This site asks a binder to satisfy two kinds of chemistry at once. The edge of a target strand lies open, its backbone ready to pair with another strand. Around it, greasy side chains want company that avoids water, while two arginines want negative charge and a loop phenylalanine wants something to nestle against.

The target is ferrous iron transport protein A (FeoA) from Micrococcales, possibly one domain of a longer chain. The binder is a 93-residue miniprotein. All structures and outcomes here are computed by a prediction model; no assay has measured any of them.

Target sequence: MTLHESPVGASFRVTAVRLSAPAALRLSEMGIRLGTLAYVSQRAAFGGRVVAVAGSRFALDGGTAGLIDVEALAGRP

Starting binder sequence: SEEEVREALREARERAREYLREVKDPRERRELIRDFLAEYAMLLARLARDGEVEAEFEIAVSEEEPGPAIYRVKISIVDGSIMVEVEEVEEEQ

Backbone model:
């Protein structure tokens, strides 16, 4: 499953970043890498996603969201 | 197209205004502002597809709260990937 298919409010763990090496490196420097825990806070136009990681927000365009593999977390409730 | 992006920018701004009109709690308003800035900056980046940009925005969280909050926005466009980070930062001297 990719971030592009993740609904608002979904909590997830990043399982792969399939961006080009320079883009993946930059995203990792910003704080999103393998194992990152986050949730989707908002949809954005053109398939984009806004995600919350700790106290920061990250907006990723739709193409980028489609290249980030995620595992949905079984949230409690 | 550029027209679709500009329309999306207007819609994002209007949606944020609507939500902020209804939400009075400063903490909730800060969360909405971060969500808005993240989306808005990403949409702006679609119009200018080059390089990396960092900007700071001074935004009033509420009319009653003294002093605005400061938000740092980092925009990166790398190999066609648009990535934006928004964080609230402490005031610098």
């Amino acid at each position: 499953m990719t971030l592009h298919e993740s609904p608002v409010g979904a909590s997830f763990r990043v399982t792969a970043v399939r961006l080009s090496a320079p883009a993946a490196l930059r995203l990792s420097e910003m704080g999103i890498r393998l194992g990152t825990l986050a949730y989707v806070s908002q949809r954005a136009a053109f398939g984009g996603r806004v995600v919350a990681v700790a106290g920061s927000r990250f907006a990723l365009d739709g193409g980028t969201a489609g290249l980030i593999d995620v595992e949905a977390l079984a949230g409690r409730p | 197209s550029e027209e679709e992006v500009r329309e999306a920018l207007r819609e994002a701004r209007e949606r944020a205004r609507e939500y902020l009109r209804e939400v009075k709690d400063p903490r909730e308003r800060r969360e909405l502002i971060r969500d808005f800035l993240a989306e808005y900056a990403m949409l702006l980046a679609r119009l200018a597809r080059d390089g990396e940009v960092e900007a700071e925005f001074e935004i009033a969280v509420s009319e009653e709260e003294p002093g605005p909050a400061i938000y740092r926005v980092k925009i990166s466009i790398v190999d066609g990937s648009i990535m934006v980070e928004v964080e609230e930062v402490e005031e610098e001297q």

In the starting model, binder strand 3 pairs through its backbone with the target's R57, A59 and D61. Binder M83 and V78 cover a greasy patch that includes the target's P22, A23 and M30. Helices 1 and 2 gather around the target's F46, and helix 2 also places E31 and D35 near the target's R57. This design is the first current lead. A substitution is carried forward only when its round produces a new lead.

Round 1: V86S

V86 sits on binder strand 3, where its backbone pairs with the backbone of the target's R57. If you tried V86S in the binder, what outcome for binding would you anticipate?

Prediction: A decline, and a large one. The current lead stays. S86 keeps the backbone pairing, and neighbors E85 and E87 even gain contact with the target's S56. The contacts therefore don't explain the drop; valine's greasy bulk may matter here, but that is an inference.

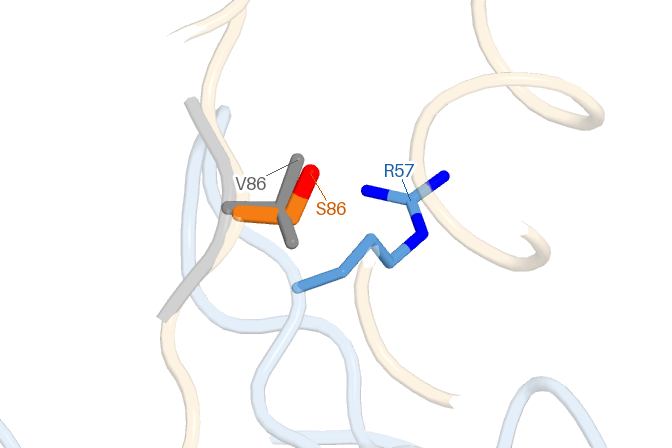
V86S beside the target's R57, with the old side chain gray, the new one orange and the target blue. Dashes in these pictures mark polar contacts in a single prediction; the discussion ignores those that don't recur across predictions.

Round 2: V86R

The same strand position, still valine in the lead, now receives a long, positively charged side chain. Pick the right word for the V86R variant's binding: stronger or weaker?

Prediction: Weaker, by a wide margin, so the lead is unchanged. The model can't place R86 reliably, so no new contacts can be read. A likely reason is repulsion between this arginine and the target's R57, which carries the same charge.

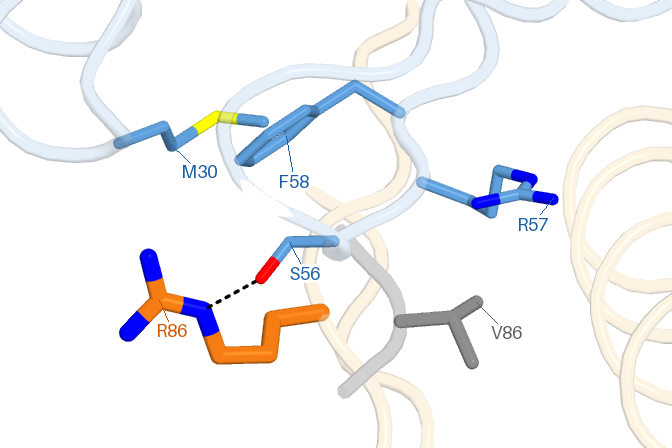
V86R near the target's M30, S56, R57 and F58.

Round 3: M42Y

M42, on binder helix 2, touches the target's A59, L60 and D61. Rank M42Y against the current lead: which binds the target more strongly?

Prediction: The variant appears stronger, and it becomes the current lead. Y42 keeps all three contacts and adds the target's A44 and G48, while its side chain hydrogen-bonds to the backbone of A45. Binder V84 also gains contact with A59. Tyrosine probably suits this spot because it joins a broad aromatic ring to a polar hydroxyl.

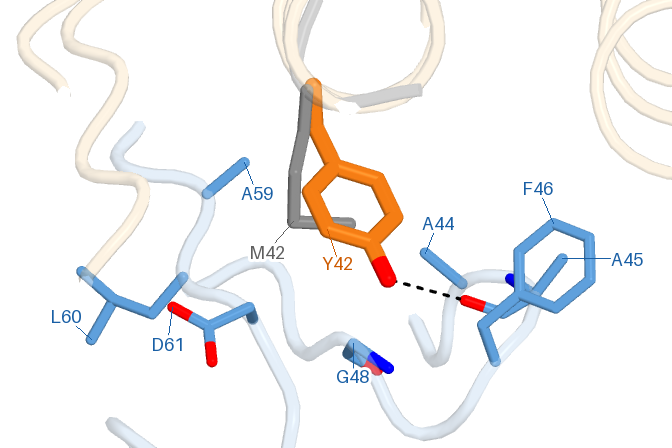
M42Y among the target's A44, A45, F46, G48, A59, L60 and D61.

Round 4: I82Q

I82, on binder strand 3, pairs through its backbone with the target's D61 and also rests against that residue. If you tried I82Q in the binder, what outcome for binding would you anticipate?

Prediction: A decline, and the lead remains in place. Q82 retains every contact listed for I82, so the contacts are silent on the cause. Perhaps the site prefers a greasy side chain to a polar one of similar size.

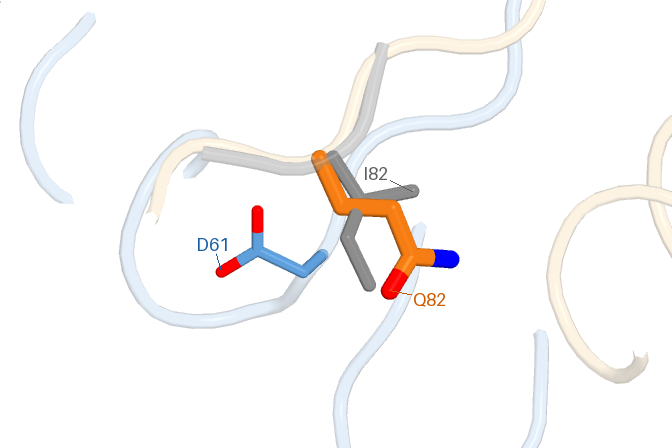
I82Q beside the target's D61.

Round 5: R34E + Y42Q

Both residues are on binder helix 2. R34 hydrogen-bonds through its side chain to the backbone of the target's G55 and lies against R57, despite their like charges. Y42 has the contacts described in round 3. Pick the right word for the R34E + Y42Q variant's binding: stronger or weaker?

Prediction: Weaker, and neither substitution is kept. E34 forms a salt bridge with the target's R57, but Q42 touches only A59 and D61 and loses the hydrogen bond to A45. The lost tyrosine contacts may outweigh the new salt bridge, though the pair was not tested separately.

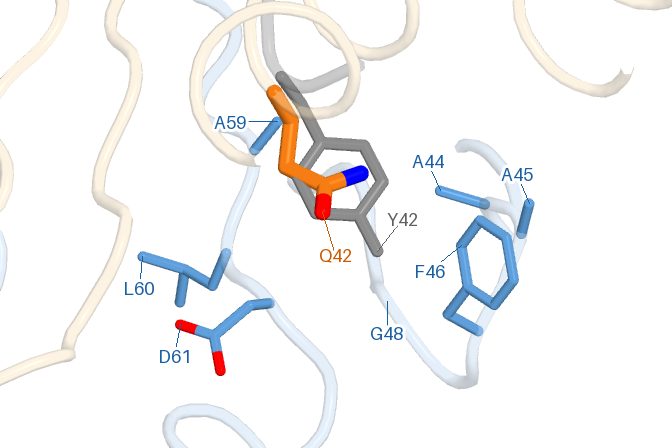
Y42Q among the target's A44, A45, F46, G48, A59, L60 and D61.

Round 6: V5D + R34Y

V5, on binder helix 1, rests against the target's F46. R34, on helix 2, still has its bond to G55 and its contact with R57. Rank V5D + R34Y against the current lead: which binds the target more strongly?

Prediction: The current lead binds far more strongly and is retained. D5 still touches F46, and Y34 still touches R57, but the bond to G55 is gone. A charged aspartate is probably poor company for an aromatic ring, although the round cannot say which substitution does the harm.

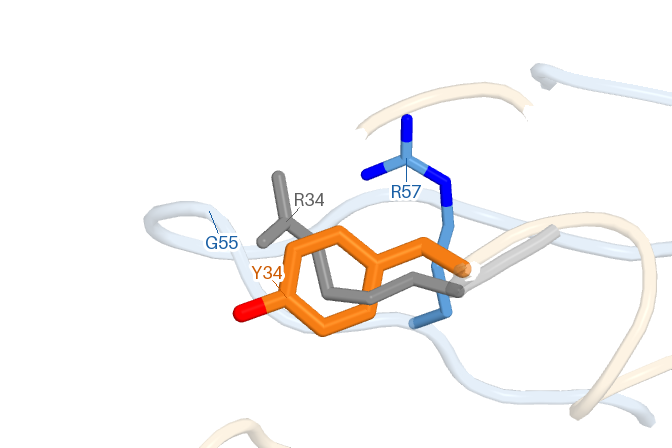
R34Y near the target's G55 and R57.

Round 7: M83I + E85K

Both positions are on binder strand 3. M83 touches the target's A23, R26, L27, M30 and L60; E85 touches F58. If you tried M83I + E85K in the binder, what outcome for binding would you anticipate?

Prediction: An improvement, and both substitutions join the current lead. I83 keeps L27, M30 and L60 but gives up A23 and R26. K85 keeps F58, adds contact with M30 and hydrogen-bonds through its side chain to M30's backbone. Lysine's long, polar-tipped chain may help, but the two effects are not separated.

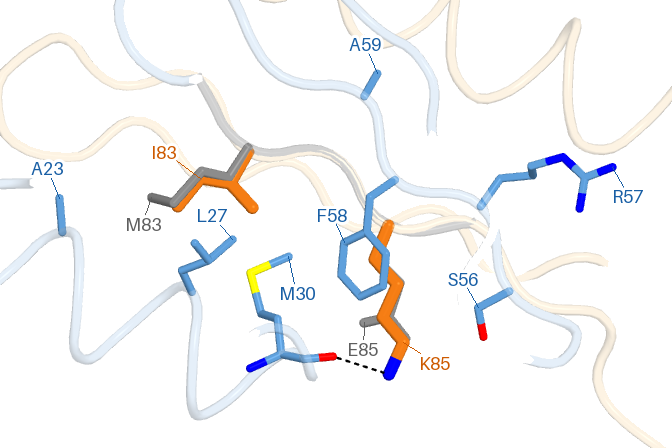
M83I and E85K near the target's A23, L27, M30, S56, R57, F58 and A59.

Round 8: V86E

V86 still pairs through its backbone with the target's R57. Pick the right word for the V86E variant's binding: stronger or weaker?

Prediction: Neither; about equal, so valine stays in the lead. E86 keeps the pairing, touches R57 and adds a side-chain hydrogen bond to its backbone. Nearby, binder E54 replaces E52 as the salt-bridge partner of the target's R26, and D35 loses its contact with R57. Negative charge near R57 may make up for the missing valine.

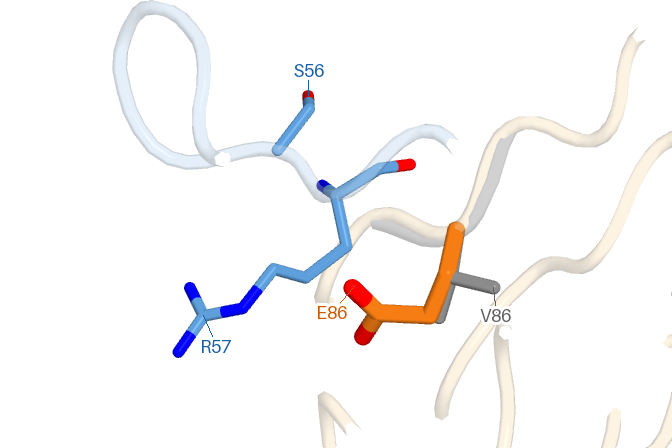
V86E beside the target's S56 and R57.

Round 9: K74R

K74, on binder strand 2, only grazes the target's M30. Rank K74R against the current lead: which binds the target more strongly?

Prediction: Neither; they look equivalent, and lysine is kept. R74 makes fuller contact with M30. I83 gains contact with the target's R26, while E52 loses some of its own. Since the positive charge is preserved, a small effect is unsurprising.

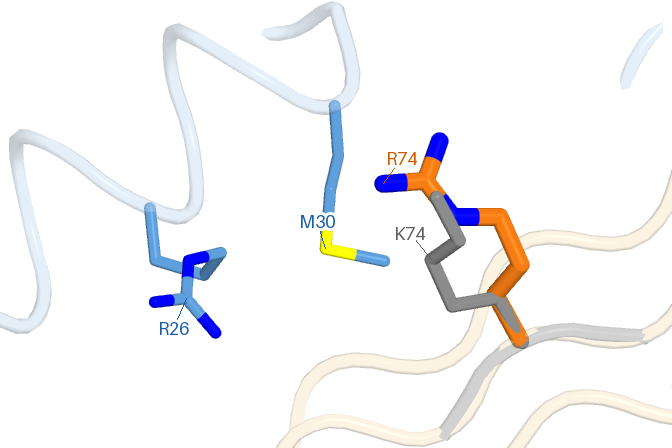
K74R near the target's R26 and M30.

Round 10: I82F + I83E

These neighbors are on binder strand 3. I82 pairs with and touches the target's D61, while I83 lies against L27, M30 and L60. If you tried I82F + I83E in the binder, what outcome for binding would you anticipate?

Prediction: A steep decline; the lead holds. F82 keeps part of its backbone bonding to D61, and E83 gains a salt bridge with the target's R26. However, Y42 loses L60, and V78 loses P22 and A23. Placing a charge in a greasy patch is a plausible cause, but the phenylalanine could share the blame.

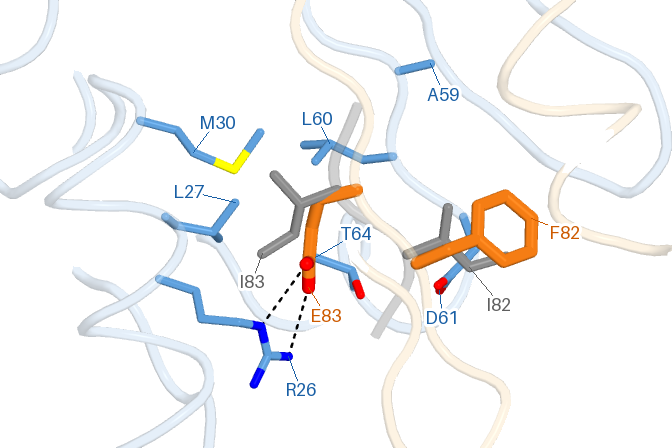
I82F and I83E near the target's R26, L27, M30, A59, L60, D61 and T64.

Round 11: A60K + E91V

Both residues are in binder loops, and neither has a lasting contact with the target. Pick the right word for the A60K + E91V variant's binding: stronger or weaker?

Prediction: Stronger, and both substitutions enter the current lead. K60 and V91 also make no lasting contact with the target, so the interface offers no explanation, and the gain can't be assigned to either one.

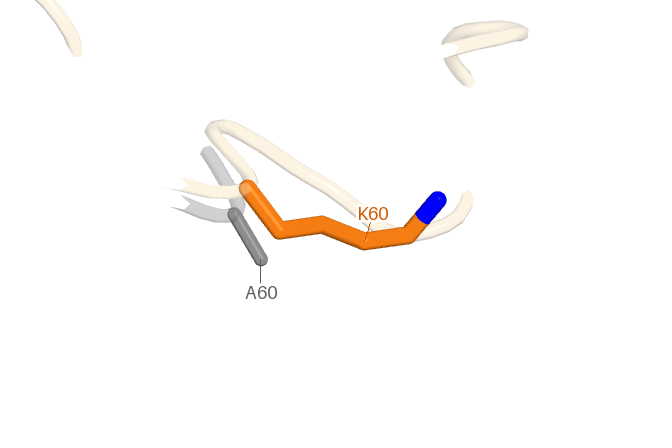
A60K in its binder loop, with no target residue close enough to draw.

Round 12: R46L + V86W

R46, on binder helix 2, lies against the target's F46. V86, on strand 3, pairs with R57. Rank R46L + V86W against the current lead: which binds the target more strongly?

Prediction: The current lead, by a large margin, so it stands. L46 still touches F46, and W86 keeps the pairing while also touching R57. Yet R34 loses its bond to G55, and D35 its contact with R57. Tryptophan's size may disturb these neighbors, though R46L could also contribute.

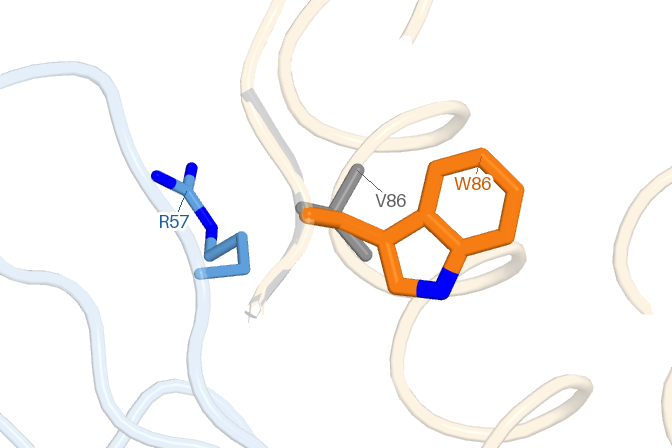
V86W beside the target's R57.

Round 13: E54L

E54, on binder strand 1, has no steady contact with the target in the current lead. If you tried E54L in the binder, what outcome for binding would you anticipate?

Prediction: A decline, leaving the lead as it was. L54 just brushes the target's R26. E52 loses its salt bridge and contact with R26, while S76 gains a hydrogen bond to it and E39 touches A44. Removing negative charge near an arginine is the likely cost.

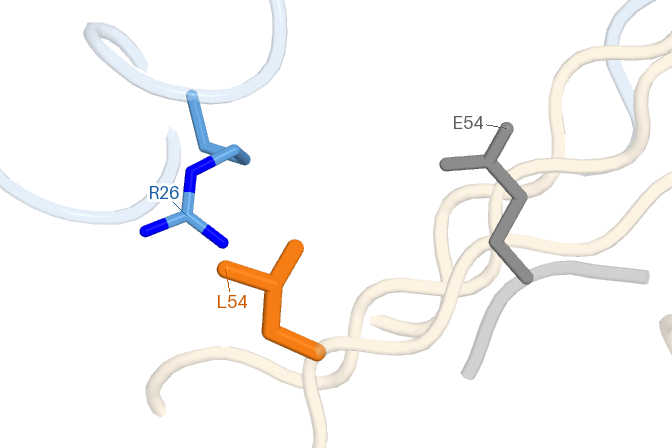
E54L near the target's R26, with the old binder laid onto the new pose.

Round 14: V78M + K85P

V78, on binder strand 2, touches the target's P22, A23 and R26. K85, on strand 3, touches M30 and F58 and hydrogen-bonds to M30's backbone. Pick the right word for the V78M + K85P variant's binding: stronger or weaker?

Prediction: Weaker, and the lead is not replaced. M78 loses R26, and P85 keeps its two contacts without the hydrogen bond. E54 takes over E52's salt bridge with R26, and E39 gains A44. Proline has no polar side chain to replace lysine's bond, but V78M may also play a part.

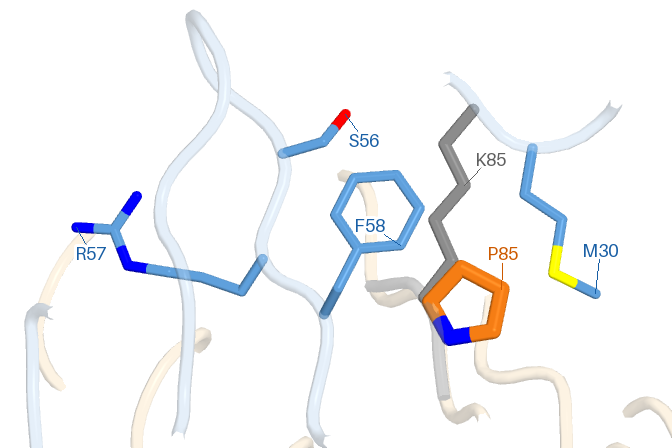
K85P near the target's M30, S56, R57 and F58.

Round 15: E4Y + E39W

E4, on binder helix 1, touches the target's F46. E39, on helix 2, hydrogen-bonds to Q42 of the target. Rank E4Y + E39W against the current lead: which binds the target more strongly?

Prediction: The current lead is much the stronger and carries on. Y4 still meets F46, but W39 trades the bond to Q42 for contact with A44. A bulky, mostly greasy ring may be a poor substitute for a polar partner here, although E4Y is not ruled out.

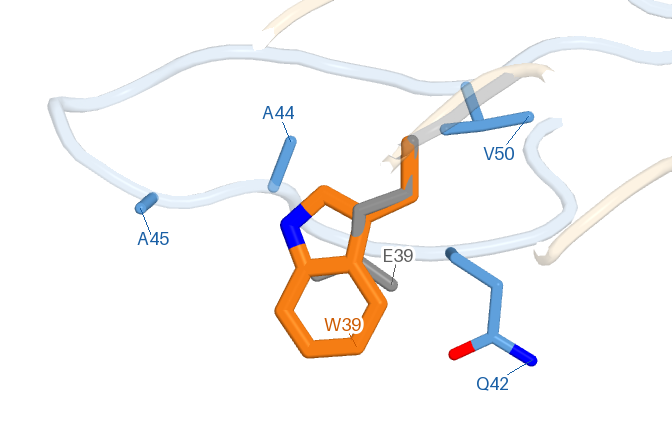
E39W near the target's Q42, A44, A45 and V50.

Round 16: D35E + D79T

D35, on binder helix 2, hydrogen-bonds to the target's S41, touches Q42 and forms a salt bridge with R57. D79, in a loop, hydrogen-bonds to S20 and touches it. If you tried D35E + D79T in the binder, what outcome for binding would you anticipate?

Prediction: Essentially no change, so both aspartates stay. E35 keeps the S41 bond and the salt bridge and adds a bond to Q42, while binder E39 loses its own. T79 still bonds to S20 but now touches P22. The substitutions probably preserve enough of the polar chemistry.

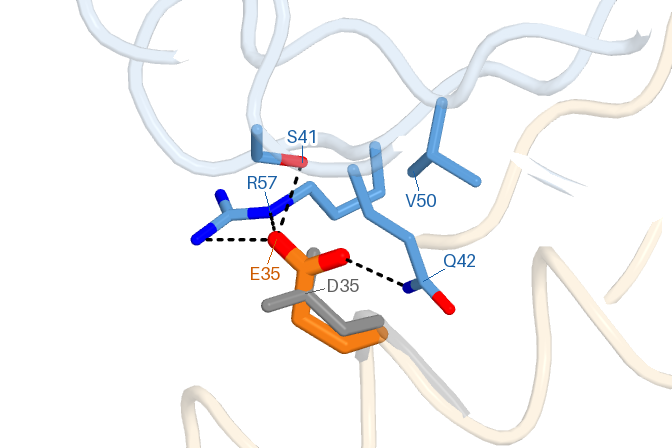
D35E near the target's S41, Q42, V50 and R57.

Round 17: K74R

This substitution returns against a newer lead, in which K74 sits close to the target's R26, a like charge. Pick the right word for the K74R variant's binding: stronger or weaker?

Prediction: Neither; about equal, and K74 remains. R74 touches the target's M30, and S76 gains contact with R26. As before, one positive side chain replaces another, which may be why little changes.

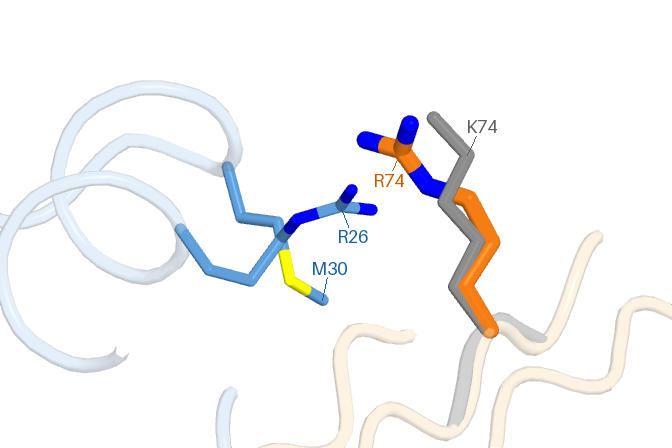
K74R near the target's R26 and M30, in the later lead.

The final lead

The best design is the lead from round 11. It carries M42Y, A60K, M83I, E85K and E91V, and it is predicted to bind far more strongly than the starting design, through a confidently modelled interface.

Final binder sequence: SEEEVREALREARERAREYLREVKDPRERRELIRDFLAEYAYLLARLARDGEVEAEFEIKVSEEEPGPAIYRVKISIVDGSIIVKVEEVEVEQ

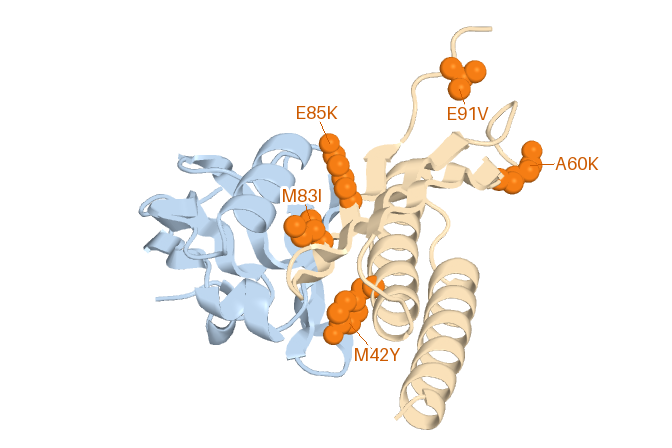
The whole final complex, with the target pale blue, the binder pale orange and the changed side chains as orange spheres.

What this target wants from a binder

The predictions favor a binder strand paired with the target's R57, A59 and D61. At position 86, valine is the safe choice and glutamate is tolerated; serine and arginine fare badly, as does tryptophan in its pair. Position 82 favors isoleucine over glutamine, and phenylalanine appears only in a losing pair.

Position 83 calls for a greasy side chain against L27, M30 and L60, and position 85 for a lysine that can reach M30's backbone. Isoleucine and lysine arrived together, so their shares of the gain remain unknown. On helix 2, tyrosine at 42 has the clearest support, having improved the prediction alone.

For the target's arginines, the predictions favor acidic side chains: aspartate or glutamate at 35 facing R57, and glutamates at 52 and 54 near R26. Arginine at 34 is worth keeping, since its replacements appear only in losing pairs. At 74, lysine and arginine look interchangeable.

Avoid positive charge at 86, and be wary of charge at 5 or 83, proline at 85 and tryptophan at 39, all seen only in combinations that did poorly. Finally, A60K + E91V is a reminder that a predicted gain can come without any visible change in contacts.